# Nanobody variants against the SufBD family protein PH0883

The target is the iron-sulfur cluster assembly SufBD family protein PH0883 from Pyrococcus horikoshii: MLLNGEDGSMTIKINHVKEYEALVEIYKKEGLDTSLFGNRIAAIIISGDKIIGLNSVPGVKIRGEEVENGVKADIEIADNVKLPFPIHLCTGYLRSEGYQKVIFNIKIGKNSIVKFTSHCIFPYAKDFSHEALTSIKVGENSWVSYEDEHIHGEGVRMISKTEIELNKNARYTGKFSLTKHRAKELKLEMIANLGERSVLELESKVKAVKDDSVEVREVAYLKGAYSRANLKSTVIAFDEARANVVNEAYGFGDYAKGHVECHEIVKGNADVQTVPLLRVKNDKAELTHEASIGRINEAQLMQLMAKGLTDEEATELIIRGLLGEY

The starting binder is a nanobody (VHH) of 118 residues: EVQLVESGGGLVQPGGSLTLSCAASGFTFSKYTLGWYRQAPGKKRELVAGINHGGKTVFMDSVEGRFTISRDNAKNSVYLQMNSLRAEDTAVYYCAAKIWHQKNWDYWGQGTLVTVSS

Modelled complex:
Amino acid sequence: MLLNGEDGSMTIKINHVKEYEALVEIYKKEGLDTSLFGNRIAAIIISGDKIIGLNSVPGVKIRGEEVENGVKADIEIADNVKLPFPIHLCTGYLRSEGYQKVIFNIKIGKNSIVKFTSHCIFPYAKDFSHEALTSIKVGENSWVSYEDEHIHGEGVRMISKTEIELNKNARYTGKFSLTKHRAKELKLEMIANLGERSVLELESKVKAVKDDSVEVREVAYLKGAYSRANLKSTVIAFDEARANVVNEAYGFGDYAKGHVECHEIVKGNADVQTVPLLRVKNDKAELTHEASIGRINEAQLMQLMAKGLTDEEATELIIRGLLGEY
Amino acid sequence: EVQLVESGGGLVQPGGSLTLSCAASGFTFSKYTLGWYRQAPGKKRELVAGINHGGKTVFMDSVEGRFTISRDNAKNSVYLQMNSLRAEDTAVYYCAAKIWHQKNWDYWGQGTLVTVSS
């Protein structure tokens, strides 16, 4: 059944029902929330270069365009919209090889509260390149939460670029996680411009193993008076993995406050480099940073194993201790 | 071919002593952490003692103070000295080797039986 998203109904192209059902089954197997496929959820569901599901709800308009090797989508949230359910962005690629480009343009009106749940679903990828370009503009007094969790096969090369614009009193909380699946090659860039009294919280957590290569760049321009930013990056690297993390904050506004947090944990021969770049451009602005580098200690690991833990259990316990996460 | 061969097991009375030996071949012994595991019938395999490439040792709580572990890199061998043996020490003892930062033990011996009984 093909339903137009204009009236708030889910649209499924008839010739793509099997791909849609395959994505739902992957969510089930991976423990992701399958209620995101419900008819009360504004959503765009992408597989390859096809839109296989599209639903709008009152206050949310989603328009999608199939383009060469991908999809371009415009997502508009009206003023005074407070959604009880998240907006679902599902980006699937179910073949083992290829290329996909996705472009999201997201505009949130004034006085709105919305949550986005985003998943990239590439479980069978062996030689796959994914490019994502995201623009998010948040209207005055609005609060946006954006959570992004990925399912990857063993051979994903991903480049993700996100630009965020926060108007007066806007708030944005963003989380990216790729810790349960192979990173392989990952380049993340997030750049945010903060208006007066706006608040940005970004958290990224990446686990790199084997020969993975990870680059993360998070940038906050604190342009407005009383703007606040907190950037937190956590990298866990094993084996021969390499990671480079650059967190930048620029204090332009009066009484702007920024904090940059970089945490790295290394096991084996992995190499992680983190670089905070803090530039105060206003004598009333305050920027701070915190960094921690932990290396898993063999003696501590073996002692935990002698108390009955497996290598994996002991490693996880040490990581949680180094991160202060219990 | 990689081999870990245990020897020295047997029957011993409570309070007695045994020395287990494990002779290794087929890999670069000096780079590996060595361990002794034991498994009693119906129980999970448990790490009894370990010794790293630099000679640092660890022990499970119930054997600390009674057992010692040593290695001889010139002979590619690791030893477990078991003193003050108790009935609960009865098990098949296995020698194992790993590179410390890898999650699995790469190599295991076939095991040697230790029985502590009157």

The site combines a mostly helical stretch of the target, from Ile296 to Glu312, with neighboring residues around Lys267 and Asp239. It offers nonpolar side chains, including Leu301, Met302 and Met305, alongside charged ones such as Glu298, Lys307 and Asp311. The nanobody meets it with all three CDR loops and part of its framework.

All structures here are computed, and each gain or loss in binding is a prediction rather than a measurement. Numbering runs sequentially along each chain, with no antibody scheme. Each candidate is built from the best design so far, called the working design, and compared with it.

## K98R

What happens when Lys98 in the binder's CDR3 becomes arginine?

K98R is probably disfavored by the calculation. Lys98 forms a salt bridge with target Asp311, whereas the arginine candidate cannot be placed reliably on the target. Both side chains are positive, so the bulkier end of arginine may fit less well. The starting sequence remains the working design.

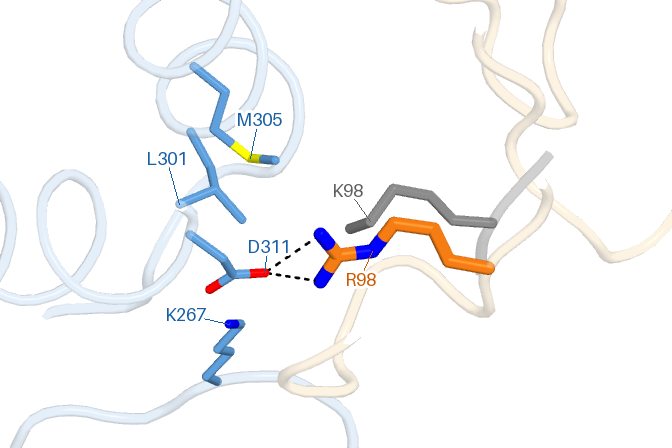
K98R is shown with the old side chain in gray, the new one in orange, and target Lys267, Leu301, Met305 and Asp311 in blue. Here and below, any dashes link polar atoms that lie close in one sampled model; some don't hold up in repeat predictions, and the text doesn't count them.

## H53R

How does arginine fare in place of His53 in CDR2?

With H53R, the modelled interaction gets stronger. His53 only grazes target Glu298, and Arg53 makes no consistent contact, so the contacts do not explain the gain. General attraction between a positive side chain and the nearby acid is one possibility. H53R joins the working design.

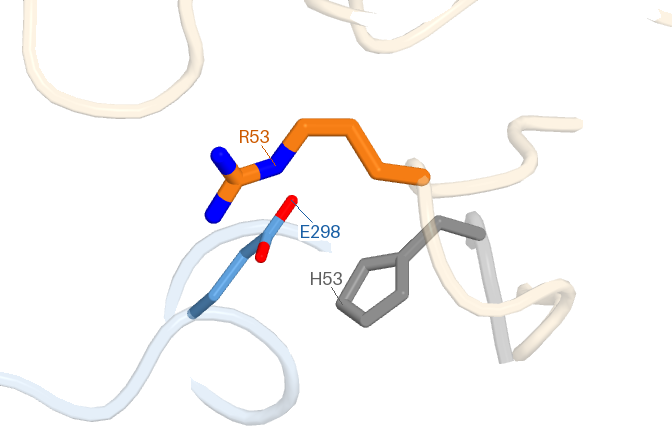
H53R is shown with target Glu298.

## N52K/F59L

What follows from putting lysine at binder position 52 and leucine at 59, both in CDR2?

Computed binding goes down sharply with N52K/F59L. Beforehand, Asn52 rests against target Glu298, and Phe59 brushes target Gln303 and Ala306. Afterward, no dependable arrangement of the complex emerges. Lysine may be too long here despite its complementary charge, but either change could be responsible, and neither is kept.

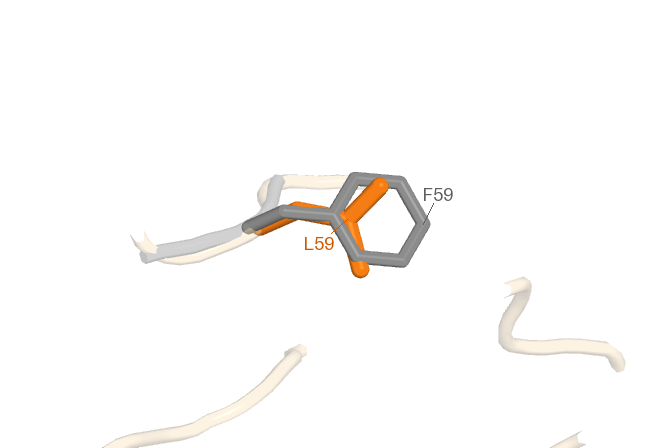
F59L is shown with the old binder laid onto the new pose and no target residue close enough to draw.

## Q102K/K103N

Does it matter if the binder's CDR3 gains a lysine at 102 and trades the one at 103 for asparagine?

Q102K/K103N is predicted to be deleterious. Gln102 has only glancing contact with target Asp239 and Asp311, while Lys102 forms a salt bridge to Asp239. Position 103 exchanges its salt bridge with target Glu312 for a hydrogen bond to target Lys267. The new interactions apparently fail to repay what is given up, and the working design stays as it is.

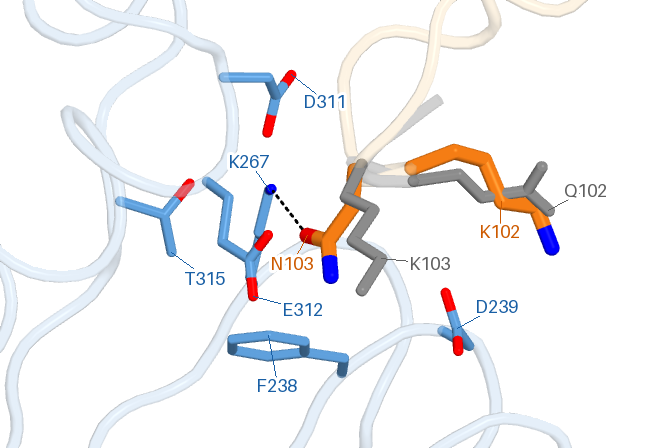
Q102K/K103N is shown with target residues including Asp239, Lys267, Asp311 and Glu312.

## H101L

What is the effect of replacing His101 in CDR3 with leucine?

H101L is strongly disfavored by the calculation. His101 lies against target Lys267 and Gly268, and with leucine the binder's placement becomes uncertain. A flat ring with polar character may suit this surface better than a branched hydrocarbon does. The change is dropped.

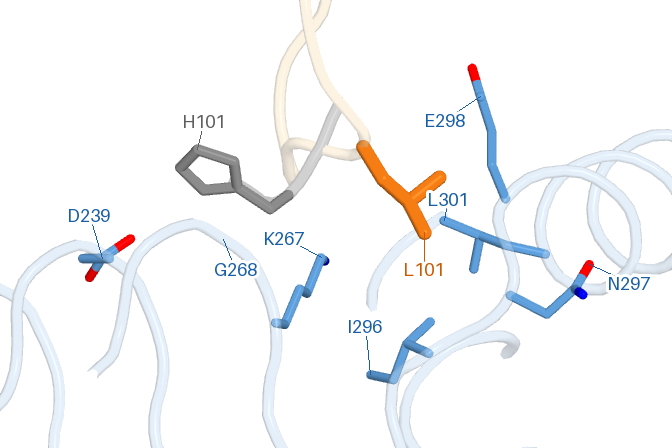
H101L is shown with target residues including Asp239, Lys267, Gly268 and Ile296.

## K56V/Q102R

How does the binder respond to valine at 56 in CDR2 together with arginine at 102 in CDR3?

Computed binding goes up with K56V/Q102R. Lys56 sits against target Ala299, whereas Val56 only skims Ala299 and Met302. Arg102 retains a marginal contact with target Asp311 and loses the one with Asp239.

Elsewhere, binder Asn52 gains contact with target Met302 and binder Val58 with target Ala306, while binder Trp105 loses its contact with Met302. CDR2 may be settling more closely onto the helix, although neither change can be credited alone. Both enter the working design.

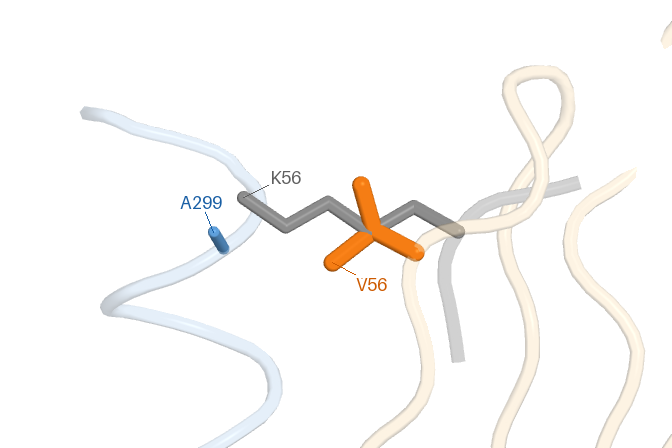
K56V is shown with target Ala299.

## K98Q

What if the binder's Lys98 becomes uncharged glutamine?

The modelled interaction gets much weaker with K98Q. Glutamine cannot reproduce the salt bridge from Lys98 to target Asp311, and the candidate has no well-defined position on the target. This suggests that the charge pair anchors CDR3. Lys98 stays.

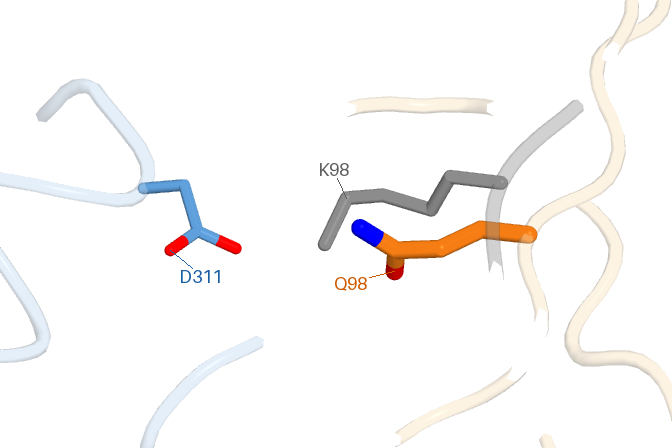
K98Q is shown with target Asp311.

## V56K/V58M

What comes of returning binder position 56 to lysine while changing Val58 to methionine?

V56K/V58M is predicted to be highly deleterious. In the working design, Val56 lightly touches target Ala299 and Met302, and Val58 fits against target Met302, Gln303 and Ala306. The candidate yields no trustworthy complex for comparison. A long methionine might crowd the helix, but its effect cannot be separated from that of the lysine. Both valines are retained.

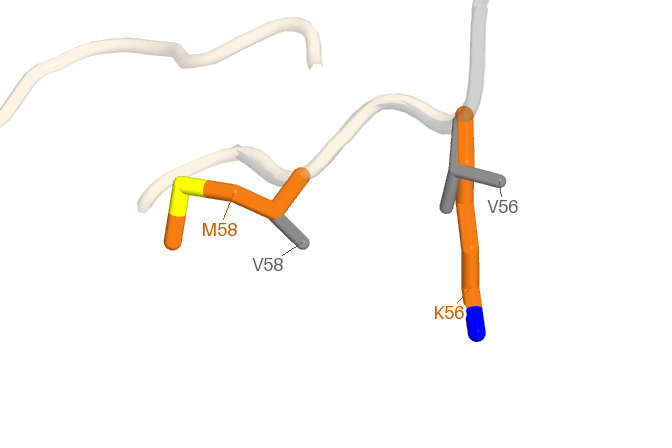
V56K/V58M is shown with the old binder laid onto the new pose and no target residue near enough to draw.

## N52H/K103Y

How do two ring side chains fare, histidine at binder position 52 and tyrosine at 103?

The calculation heavily disfavors N52H/K103Y. Asn52 contacts target Glu298 and Met302, and Lys103 lies along target Glu312. With both replaced, the binder cannot be positioned with any certainty. As with N52K/F59L, a larger residue at 52 accompanies a large predicted loss, which hints at limited room there without proving it. Neither change is carried forward.

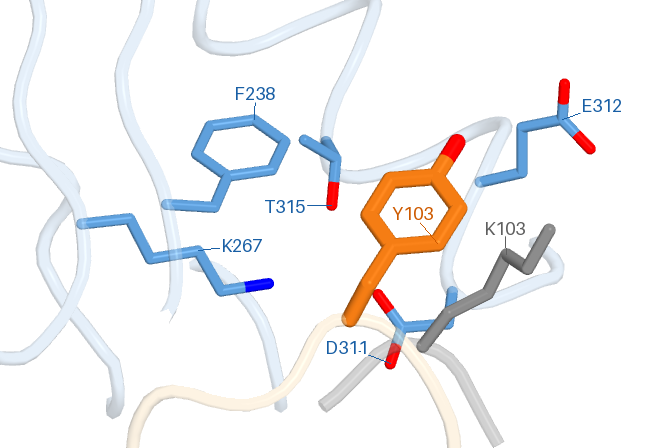
K103Y is shown with target Phe238, Lys267, Asp311, Glu312 and Thr315.

## N52T/H101Y

What results from threonine at 52 in CDR2 combined with tyrosine at 101 in CDR3?

N52T/H101Y is predicted to be beneficial. Thr52 keeps the contact with target Glu298 and touches Ala299 in place of Met302. Tyr101 preserves the histidine's contacts with target Lys267 and Gly268, including the backbone hydrogen bond to Lys267. It also reaches target Asp239 and hydrogen bonds to Glu240, as a longer ring tipped with a hydroxyl is equipped to do.

Meanwhile, binder Thr33 gains contact with target Met302, and binder Arg53 now rests on target Glu298 and makes a backbone hydrogen bond to it. The gain could come from either change or both, and both join the working design.

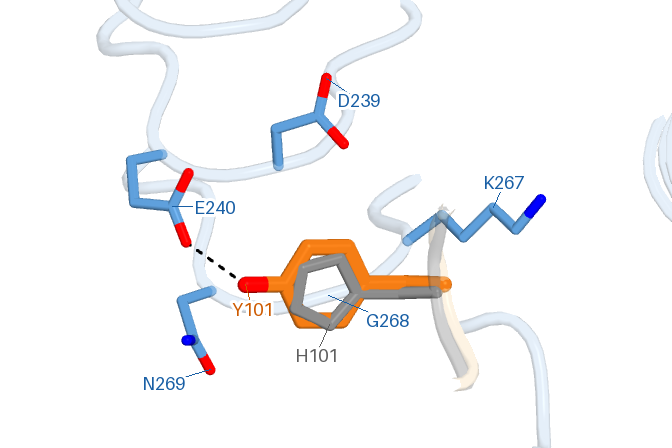
H101Y is shown with target Asp239, Glu240, Lys267, Gly268 and Asn269.

## V58L

What does lengthening the binder's Val58 to leucine do?

V58L is predicted to be neutral. Leu58 still meets target Met302 and Gln303 but loses Ala306, while binder Lys98 picks up contact with target Met305. The helix face seems to accept either branched nonpolar side chain. The working design keeps valine.

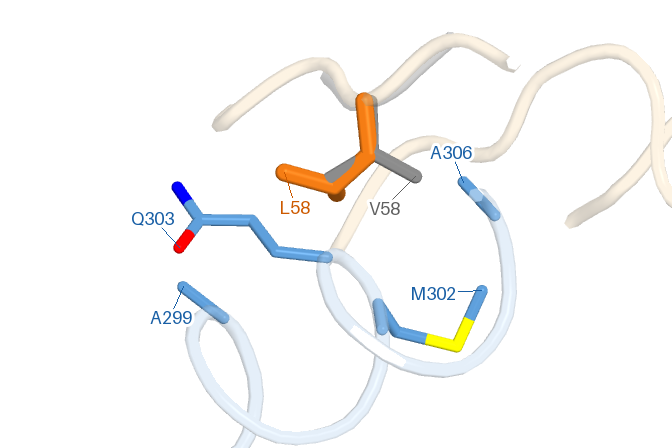
V58L is shown with target Ala299, Met302, Gln303 and Ala306.

## K103Y

How does tyrosine at 103 in CDR3 fare on its own?

Computed binding stays about level with K103Y. Lys103 contacts only target Glu312, whereas Tyr103 lies against target Phe238, Asp311, Glu312 and Thr315 and hydrogen bonds to Lys207. Binder Arg102 also gains a salt bridge with target Glu240.

Extra contacts thus need not improve a prediction, perhaps because burying polar groups has its own cost. The result also casts suspicion on histidine in N52H/K103Y, though the working design has changed since then. Lys103 stays.

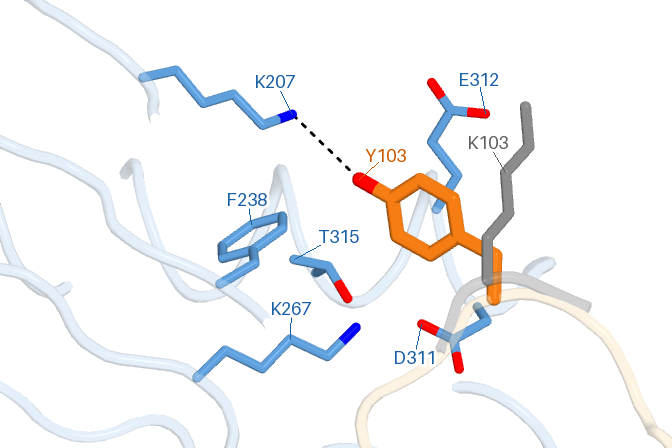
K103Y is shown with target residues including Lys207, Phe238, Asp311, Glu312 and Thr315.

## V56Y/V58L

What happens when both CDR2 valines grow, to tyrosine at 56 and leucine at 58?

V56Y/V58L leaves the modelled interaction essentially unchanged. Val56 touches target Ala299, but Tyr56 finds no lasting partner. Leu58 again holds target Met302 and Gln303 while giving up Ala306. Binder Lys98 gains contact with target Met305, and binder Trp100 with target Asn297. Since V58L alone is also neutral, the Ala299 contact from position 56 appears dispensable. The pair is not adopted.

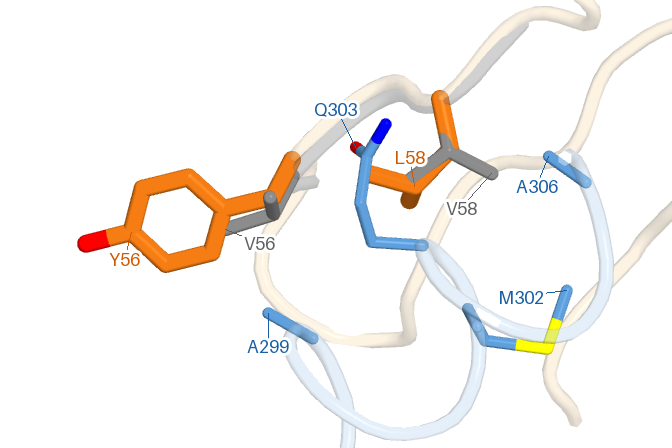
V56Y/V58L is shown with target Ala299, Met302, Gln303 and Ala306.

## K98Q with Thr52 and Tyr101 present

What does glutamine at 98 do now that the working design carries N52T/H101Y?

K98Q again sends computed binding far down. This time the new contact can be read: Gln98 hydrogen bonds to target Asp311 where lysine makes a salt bridge. Binder Phe59 gains a backbone hydrogen bond to target Gln303, but packing is lost between binder Arg53 and target Glu298, and between binder Val58 and target Ala306. A neutral hydrogen bond appears to be a poor substitute for the charge pair, and lysine is retained.

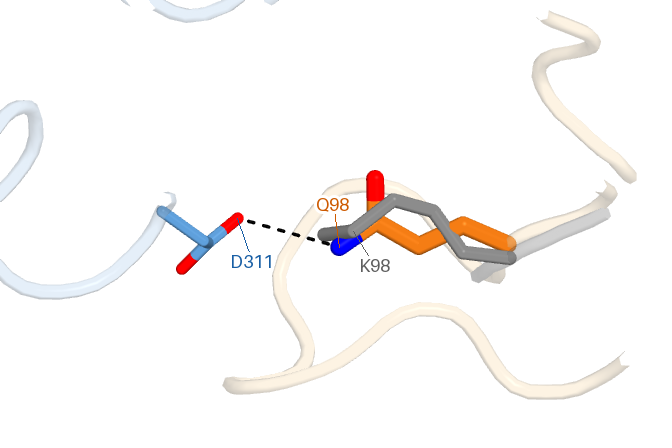
K98Q is shown in this background with target Asp311.

## T33N

How does asparagine compare with threonine at position 33 in CDR1?

With T33N, the modelled interaction becomes far weaker. Thr33 hydrogen bonds to target Glu298 and touches Met302, while the asparagine candidate settles into no reliable arrangement. Threonine's hydroxyl and methyl groups plausibly serve one polar and one nonpolar neighbor, which a longer amide may not manage. Thr33 remains.

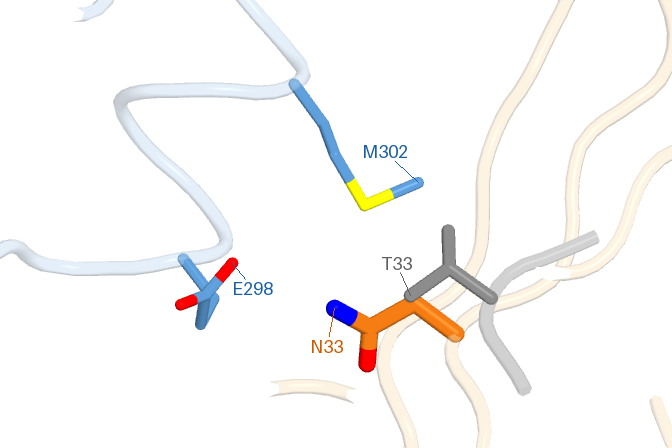
T33N is shown with target Glu298 and Met302.

## The overall best design and what the target wants

The best design carries N52T/H53R/K56V/H101Y/Q102R. The calculation favors it by a wide margin over the start, and its interface is predicted with moderate confidence.

Its sequence is: EVQLVESGGGLVQPGGSLTLSCAASGFTFSKYTLGWYRQAPGKKRELVAGITRGGVTVFMDSVEGRFTISRDNAKNSVYLQMNSLRAEDTAVYYCAAKIWYRKNWDYWGQGTLVTVSS

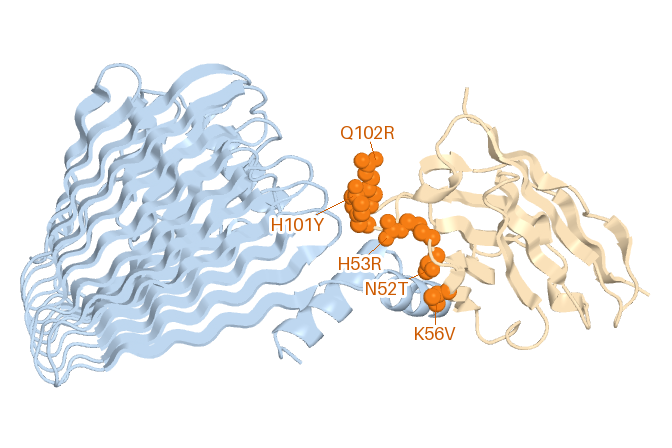
The final complex is shown with the target in pale blue, the binder in pale orange, and the side chains that differ from the start as orange spheres.

The predictions most clearly favor three binder features: lysine at 98 paired with target Asp311, threonine at 33 against target Glu298 and Met302, and a polar aromatic ring at 101 over target Lys267 and Gly268. Tyrosine at 101 also reaches target Glu240.

In CDR2, they favor arginine at 53 beside target Glu298 and valine or leucine at 58 on the helix. A small polar residue at 52 also seems preferred, on evidence from paired changes only. Positions 56 and 103 look more permissive, each accepting tyrosine without predicted gain.

The rest of the modelled interface is never varied. Binder Leu47, Trp100 and Trp105 together cover target Ile296, Leu301, Met302, Met305 and Ala306, and binder Asp61 pairs with target Lys307.

The predictions argue against glutamine and probably arginine at 98, asparagine at 33 and leucine at 101. Less directly, they warn against bulky residues at 52 and against the combinations V56K/V58M and Q102K/K103N.